A nanobody against a Burkholderiales lipoprotein

A surface rich in glycine poses a chemical problem: it offers few side chains to grip, and much of what it exposes is polar backbone. Such was the site on this target, a Burkholderiales lipoprotein with a Yx(FWY)xxD motif, where a short helix and several loops lay among a few aromatic residues. All structures and changes in binding described here were computed, not measured.

Target sequence: MKQSTFAAAFALSFFAAVAAQAQPVMRDGVLADAAGRTLYTFDKDAPGKSNCTGGCLAAWPAYIAKADAAATGEFGLIADTRQWTMNGKPLYYYGGDAKPGDRSGDGQGGVWHAVTSRPVANARPTAKPGGPNPDY

Starting nanobody: QVQLVESGGGLVQAGGSLRLSCAASGSIASINVMGWYRQAPGKQRELVAAISNLGKIVYADSVKGRFTISRDNAKNTVYLQMNSLKPGDTAVYYCNLEFFENKELYDYWGQGTQVTVSS

The predicted pose of the binder on its target:
């Protein structure tokens, strides 16, 4: 009554990937949250500072990190609101998007942009090259 | 060239209700936000509630459960139903309309209407 198939020479690997999906990810050519909802930047923001406040958030809700999320790589957190940033640029949803993958906020007002550039592609090979990268 | 016409406001006893309305006219982008801010003497103007033409709403924590914002998109008119009013709600209430167009923020304000809540 024993299963001798414990040649488990493989197993471990992937649970690390679960933690990596807590931050924004590229999906279908745009930056998105874990559920696939498109994220946007706003040209009037300053580095690390949201200028879409008050009523603006009724159209562009801020993308707020969960309490246990931590900054990593190009993704940071604004200290008092915990809004996610990418390379210092605050991230938002668009209230007109109905389902994951929608990107109808792109180009709105000429100041709202879906993030379609690749993130720094070599962010994944760890930053061994003396990059004090990151305790971020 | 946007005009905002506010109405409502006045004096009411604590526990009472008032309804504000604000109609916008002129050249308005299809994606826009209307709402209400208030300013009490000696304080900074603060958000009360806002609603986009897409139906999404933001409330200040201090008014949640007591105030209800709604909007008639066909008339570009926003309403604020204020229930269970408290003396701390005393302020000038300003209608606001904002939208982005051609890389610019357009931000319009009404002249304000006084709400006074007496004990």
């Amino acid at each position: 009554m024993k299963q001798s198939t414990f040649a488990a020479a493989f197993a471990l690997s992937f649970f690390a990937a679960v933690a990596a999906q807590a931050q924004p990810v590229m999906r279908d050519g745009v930056l998105a949250d874990a559920a696939g909802r498109t994220l946007y930047t706003f040209d009037k923001d300053a580095p690390g500072k949201s200028n879409c406040t008050g009523g603006c958030l009724a159209a562009w809700p801020a993308y707020i990190a969960k309490a246990d999320a931590a900054a990593t790589g190009e993704f940071g957190l604004i200290a008092d609101t915990r809004q996610w940033t990418m390379n210092g640029k605050p991230l938002y949803y668009y209230g007109g998007d109905a389902k994951p993958g929608d990107r109808s906020g792109d180009g709105q007002g000429g100041v709202w942009h879906a993030v379609t550039s690749r993130p720094v592609a070599n962010a994944r090979p760890t930053a061994k090259p003396g990059g004090p990268n990151p305790d971020y | 060239q946007v005009q905002l016409v506010e109405s409502g406001g006045g004096l009411v006893q604590a526990g009472g209700s008032l309804r504000l309305s604000c109609a916008a006219s002129g050249s308005i982008a299809s994606i826009n936000v209307m709402g209400w801010y208030r300013q009490a003497p000696g304080k900074q103007r603060e958000l009360v509630a806002a609603i986009s033409n897409l139906g999404k709403i933001v409330y200040a924590d201090s008014v949640k459960g007591r105030f209800t914002i709604s909007r008639d998109n066909a008339k570009n008119t926003v309403y604020l139903q204020m229930n269970s009013l408290k003396p701390g709600d005393t302020a000038v209430y300003y209608c606001n309309l904002e939208f982005f167009e051609n890389k610019e923020l357009y931000d319009y304000w009404g002249q304000g209407t006084q709400v006074t809540v007496s004990s």

Residues are numbered sequentially along each chain, without an antibody numbering scheme. Each variant was made from the best design so far, the incumbent, and compared with it.

Per the model, glutamate in place of the binder's Phe100 probably lowered affinity a great deal. In CDR3, the phenyl ring had packed against the target's Phe42, Cys56 and Val111, and the variant could not be placed on the target with confidence. A carboxylate was presumably a poor substitute for a broad ring in such nonpolar company.

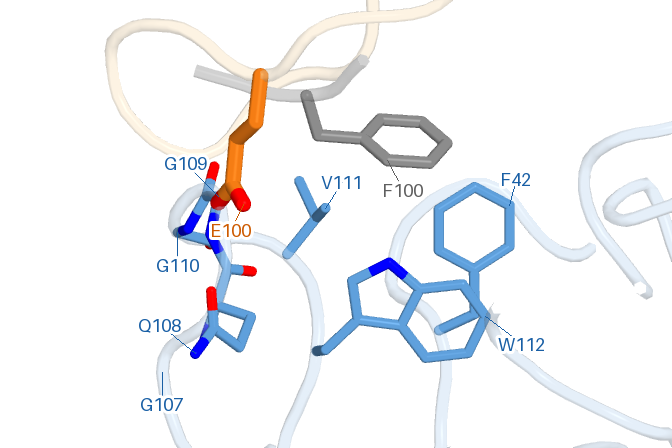
Glutamate (orange) in place of Phe100 (gray), laid onto the earlier pose, near target residues (blue) including Phe42, Val111 and Trp112. Here and below, any dashes link polar atoms that lie close in one sampled model; the discussion ignores those that don't recur across predictions.

On this prediction, isoleucine in place of Val58, in CDR2, made binding stronger. Both side chains rested on the target's Leu57 and Ala58, so the extra carbon may have filled that spot better while keeping the branched shape. The gain came even though the binder's Ser52 lost its packing on target Ala58, and its Leu54 drew back from target Tyr94. This variant became the incumbent.

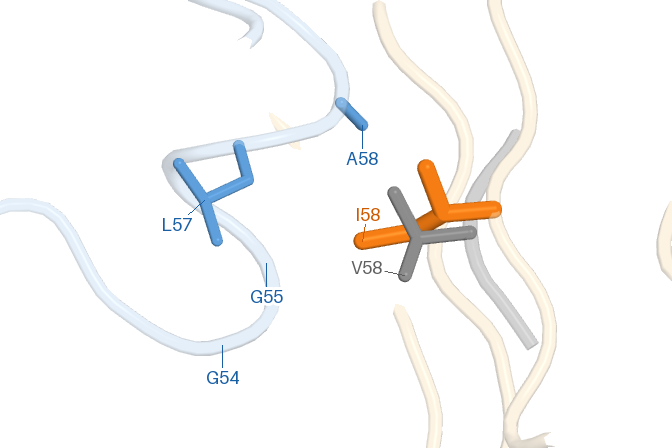
Isoleucine in place of Val58, beside target Leu57 and Ala58.

With isoleucine in place of Ser52 and leucine in place of Asn102, the modelled bond with the target was far weaker than the incumbent's. Ser52 of CDR2 had sat against target Ala59, while Asn102 of CDR3 only grazed target Gly109. No reliable pose remained. Crowding at position 52 was plausible, but either mutation could have been responsible.

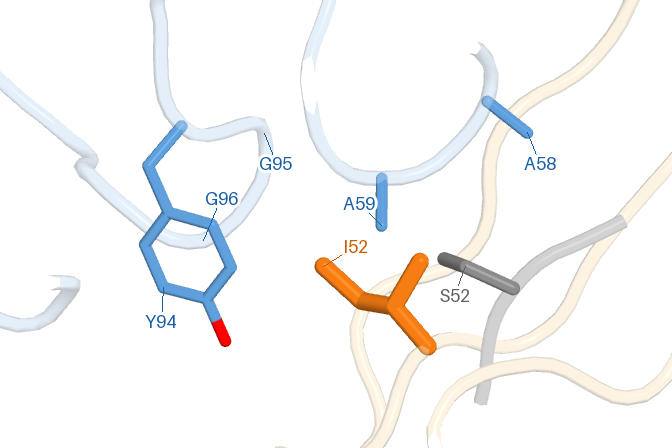
Isoleucine in place of Ser52, near target Ala58, Ala59 and Tyr94.

Set against the incumbent, the variant with methionine in place of Ile58 and isoleucine in place of Lys103 ranked far lower for predicted binding. Ile58 had covered target Leu57 and Ala58. Lys103, in CDR3, had hydrogen-bonded through its backbone to target Lys44 and Gly109, and lain against Gly110 and Val111. The model found no convincing arrangement, and the two mutations could not be judged separately.

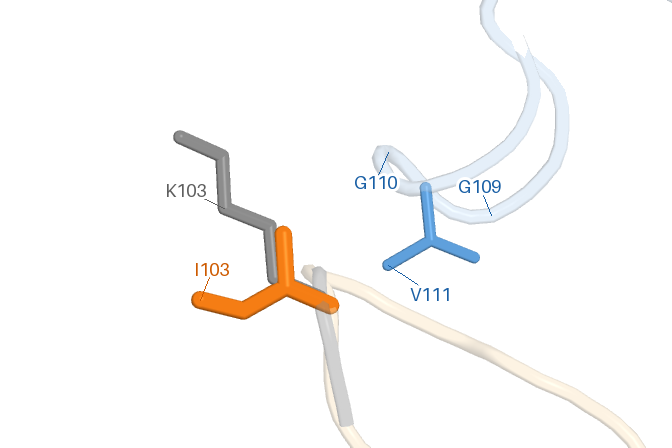
Isoleucine in place of Lys103, beside target Gly109, Gly110 and Val111.

The binder was next given methionine in place of Leu54 and leucine in place of Phe100, and its computed affinity fell steeply. Leu54 of CDR2 had only brushed target Tyr94 and Gly96, whereas Phe100 had substantial nonpolar contacts. The pose became uncertain. Losing the ring was the likelier cause, though this pair alone could not establish it.

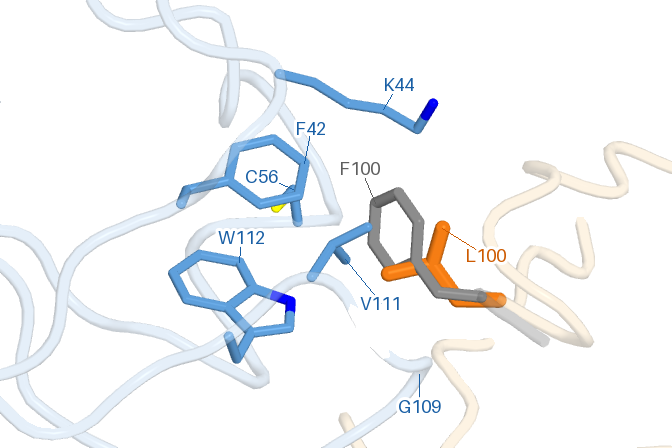
Leucine in place of Phe100, near target Phe42, Cys56 and Val111.

According to the model, glycine in place of Lys103 probably left affinity about the same. Packing on target Gly110 and Val111 vanished, but the hydrogen bonds to Lys44 and Gly109 survived, since they used the binder's backbone. The pose shifted, with binder Phe100 reaching target Trp112 and binder Asn102 bonding backbone to backbone with Gly109, which may have offset the loss. The incumbent stayed.

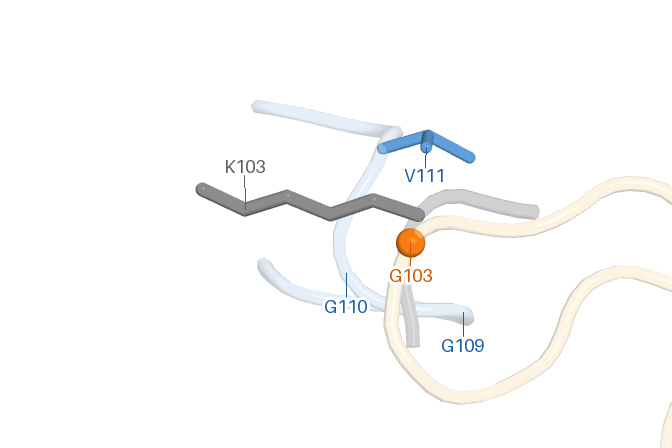
Glycine in place of Lys103, with the old binder laid onto the new pose, beside target Gly109, Gly110 and Val111.

Leucine in place of Phe100, now on its own, was predicted to make binding much weaker. The packing on target Phe42, Cys56 and Val111 gave way to an unresolved pose, so this mutation sufficed without any change at Leu54. Because leucine is also hydrophobic, the position seemed to need the size or flat aromatic face of phenylalanine.

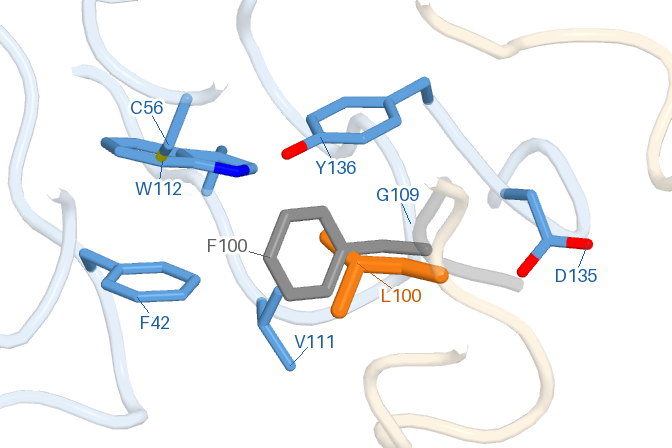
Leucine in place of Phe100, with target Phe42, Cys56, Val111 and Trp112.

In the variant with serine in place of Val33, the computed bond with the target was far weaker than the incumbent's. This CDR1 residue traded packing on target Gly55 for a hydrogen bond to its backbone. Other contacts appeared, including a salt bridge from binder Glu104 to target Lys44, while binder Lys103 lost its backbone bond to Gly109. The contacts did not readily explain so large a drop, but a hydroxyl that must shed water may have been a poor exchange for valine's nonpolar cover.

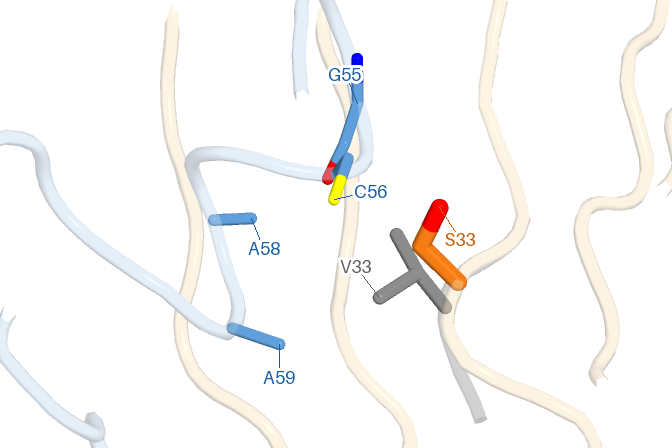
Serine in place of Val33, near target Gly55 and Cys56.

Compared with the incumbent, the variant with threonine in place of Ile58 ranked far lower for predicted binding. No dependable pose replaced the one in which isoleucine met target Leu57 and Ala58. Threonine has nearly the shape of valine, which had been tolerated here, so its polar hydroxyl was the likely liability.

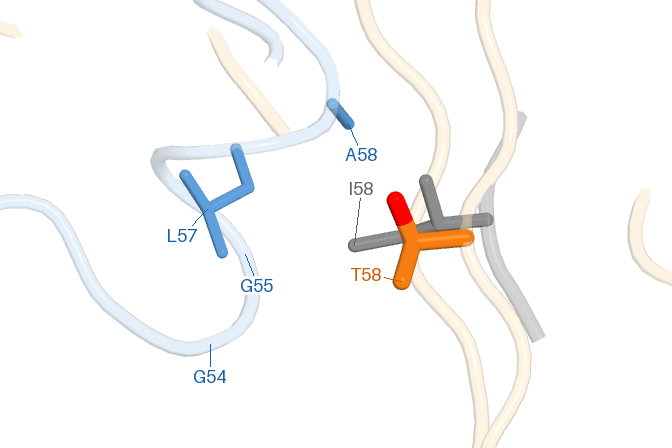
Threonine in place of Ile58, beside target Leu57 and Ala58.

With tryptophan in place of Ala50 and tyrosine in place of Glu98, the binder's modelled affinity fell sharply. Ala50 of CDR2 had fitted against target Gly55, and Glu98 of CDR3 had lightly touched target Cys56. The variant could not be docked convincingly. Large rings may have held the binder off the helix, though neither was tested alone.

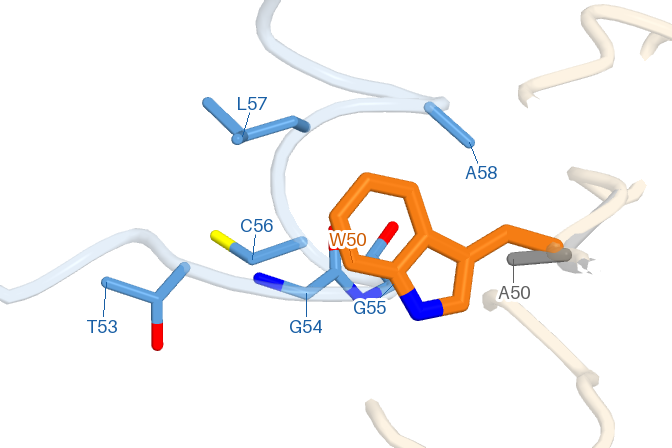
Tryptophan in place of Ala50, laid onto the earlier pose, near target Gly54, Gly55 and Cys56.

Per the model, valine in place of Ala50 probably cut affinity severely. Valine still packed on target Gly55, and there were new contacts from binder Ile31 to target Tyr94 and Gln108 and from binder Val33 to target Ala58. These did not account for the loss. One inference was that the close approach to Gly55 left little room beyond a methyl group, which would fit the tryptophan result too.

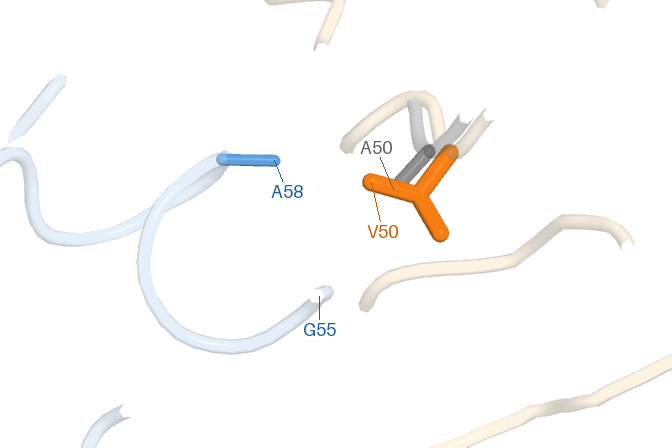
Valine in place of Ala50, with target Gly55 and Ala58.

On this prediction, aspartate in place of Phe100 made binding far weaker. As with glutamate, the model could not settle on a pose. The short, charged side chain presumably could neither span target Phe42, Cys56 and Val111 nor repay the cost of leaving water.

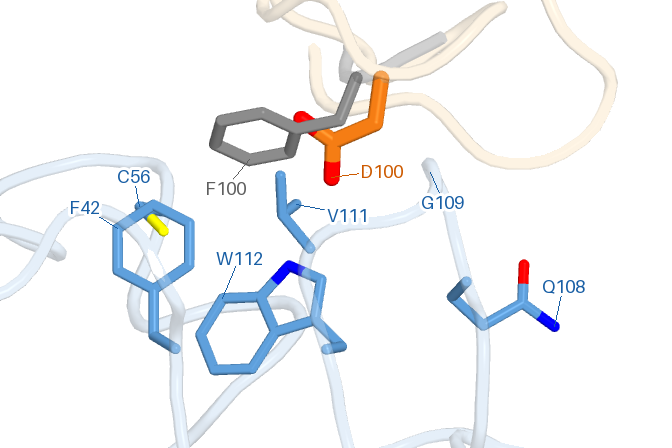
Aspartate in place of Phe100, laid onto the earlier pose, near target Phe42, Cys56 and Val111.

With leucine in place of Ile31 and arginine in place of Glu98, the predicted bond with the target was much weaker than the incumbent's. In CDR1, leucine packed on target Tyr94 and Gln108, which isoleucine had only skimmed. Arginine left target Cys56 for Pro134, and the pose shifted. Reversing the charge at position 98 may have unsettled the interface, but the blame could not be assigned.

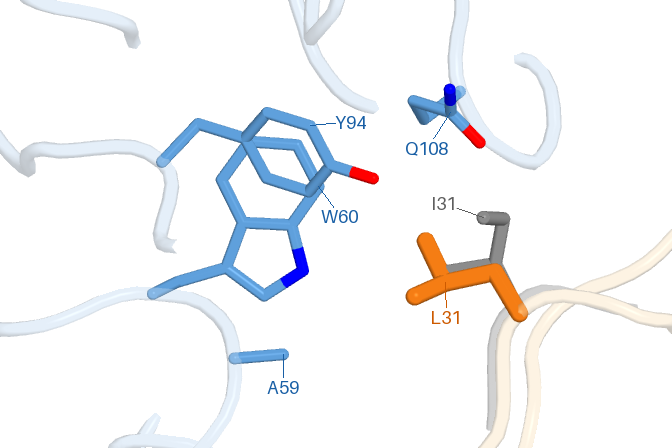
Leucine in place of Ile31, with the old binder laid onto the new pose, near target Tyr94 and Gln108.

Benchmarked against the incumbent, the variant with arginine in place of Lys56 ranked higher for predicted binding. The CDR2 lysine had rested on target Gly95. Arginine instead hydrogen-bonded to the backbone of target Leu57 and Ala58 and packed on Ala58 and Pro61. Both residues are positive, so the gain probably came from the guanidinium group, whose flat array of donors suits carbonyls exposed near a helix end. Arg56 joined Ile58 in the new incumbent.

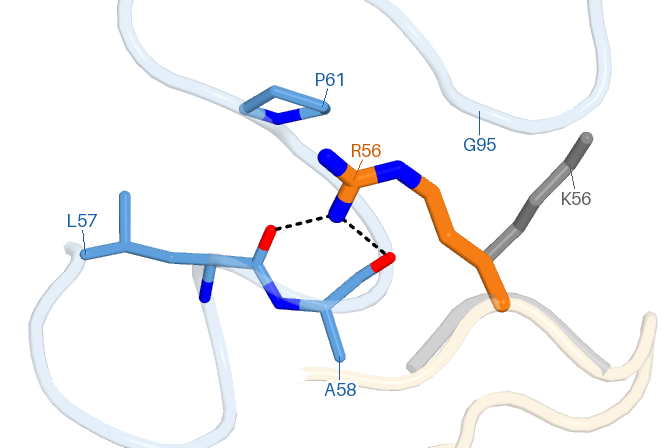
Arginine in place of Lys56, with target Leu57, Ala58, Pro61 and Gly95.

Glycine in place of Lys103 was then tried on this incumbent, and computed affinity held roughly steady. Again the side-chain packing went, the backbone bonds to target Lys44 and Gly109 remained, and binder Asn102 gained a backbone bond to Gly109. The main chain appeared to be what mattered here. The mutation was not kept.

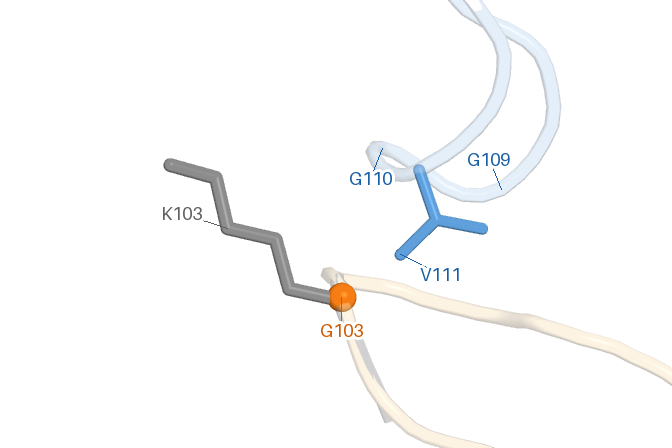
Glycine in place of Lys103, beside target Gly109, Gly110 and Val111.

According to the model, threonine in place of Val33 together with proline in place of Ile51 probably lowered affinity greatly. Val33 had covered target Gly55, Ile51 of CDR2 had scarcely reached target Ala58, and the variant had no trustworthy pose. Threonine put a hydroxyl where serine had fared badly, while proline removed a backbone donor and may have distorted the binder's strand. Either could have done the damage.

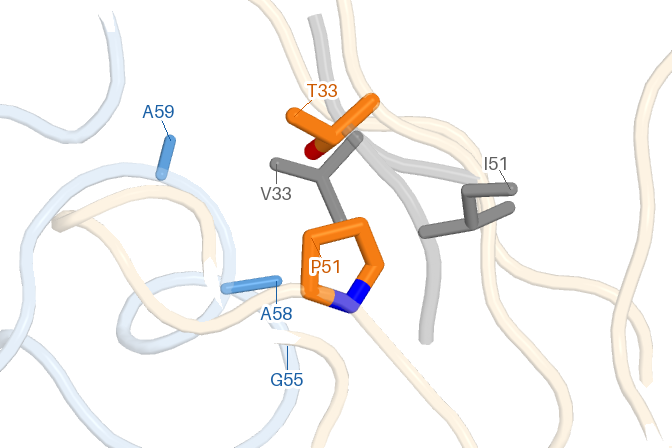
Threonine in place of Val33 and proline in place of Ile51, laid onto the earlier pose, near target Gly55, Ala58 and Ala59.

Asparagine in place of Ile31, with methionine in place of Leu105, was predicted to make binding stronger. Isoleucine had by now been packing on target Gln108, whereas asparagine hydrogen-bonded to both Gln108 and Tyr94, polar partners well suited to an amide. Position 105, in CDR3, made no lasting target contact before or after. Asn31 was therefore the more plausible source of the gain, though it was never isolated. Both mutations passed into the incumbent.

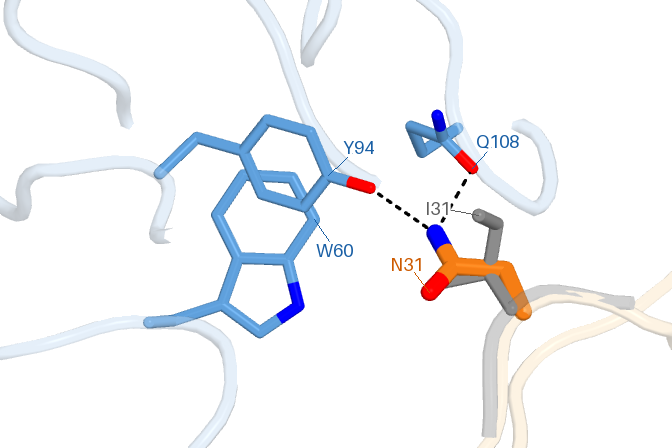
Asparagine in place of Ile31, with target Trp60, Tyr94 and Gln108.

With threonine in place of Phe100 and proline in place of Asn102, the modelled bond with the target was far weaker than the incumbent's. Phe100 had been packing on target Trp112 as well as Phe42, Cys56 and Val111, while Asn102 just grazed Gly109. The binder's placement became unreliable. This agreed with the other losses of the ring, although proline might also have bent CDR3.

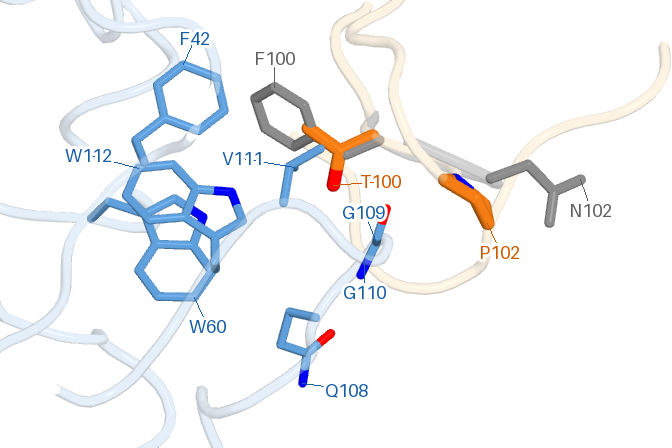
Threonine in place of Phe100 and proline in place of Asn102, near target Phe42, Gly109, Val111 and Trp112.

The best design overall thus carried Asn31, Arg56, Ile58 and Met105. It ranked far above the starting nanobody for predicted binding, and its interface was modelled with confidence.

Final nanobody: QVQLVESGGGLVQAGGSLRLSCAASGSIASNNVMGWYRQAPGKQRELVAAISNLGRIIYADSVKGRFTISRDNAKNTVYLQMNSLKPGDTAVYYCNLEFFENKEMYDYWGQGTQVTVSS

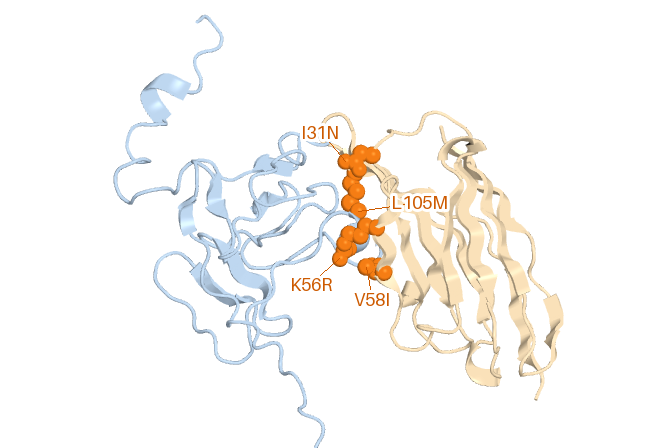
The whole final complex, with the target pale blue, the binder pale orange and the side chains that differ from the start as orange spheres.

The predictions favored a binder that set a large aromatic ring, Phe100, against the target's Phe42, Cys56, Val111 and Trp112. Along the target's helix they favored small nonpolar side chains over Gly55, namely Val33 and Ala50, and a branched hydrophobe, Ile58, on Leu57 and Ala58. The binder's framework residues Tyr37 and Leu47, never varied, met target Gly55 and Gly54.

Polar groups were favored in specific places: arginine at binder position 56 for the helix backbone, and probably asparagine at 31 for target Tyr94 and Gln108. Position 103 contributed backbone hydrogen bonds, and its side chain appeared dispensable. The changes to avoid, on these predictions, were an acidic or smaller aliphatic residue at 100, a hydroxyl at 33 or 58, and added bulk at 50, even when the model showed new contacts.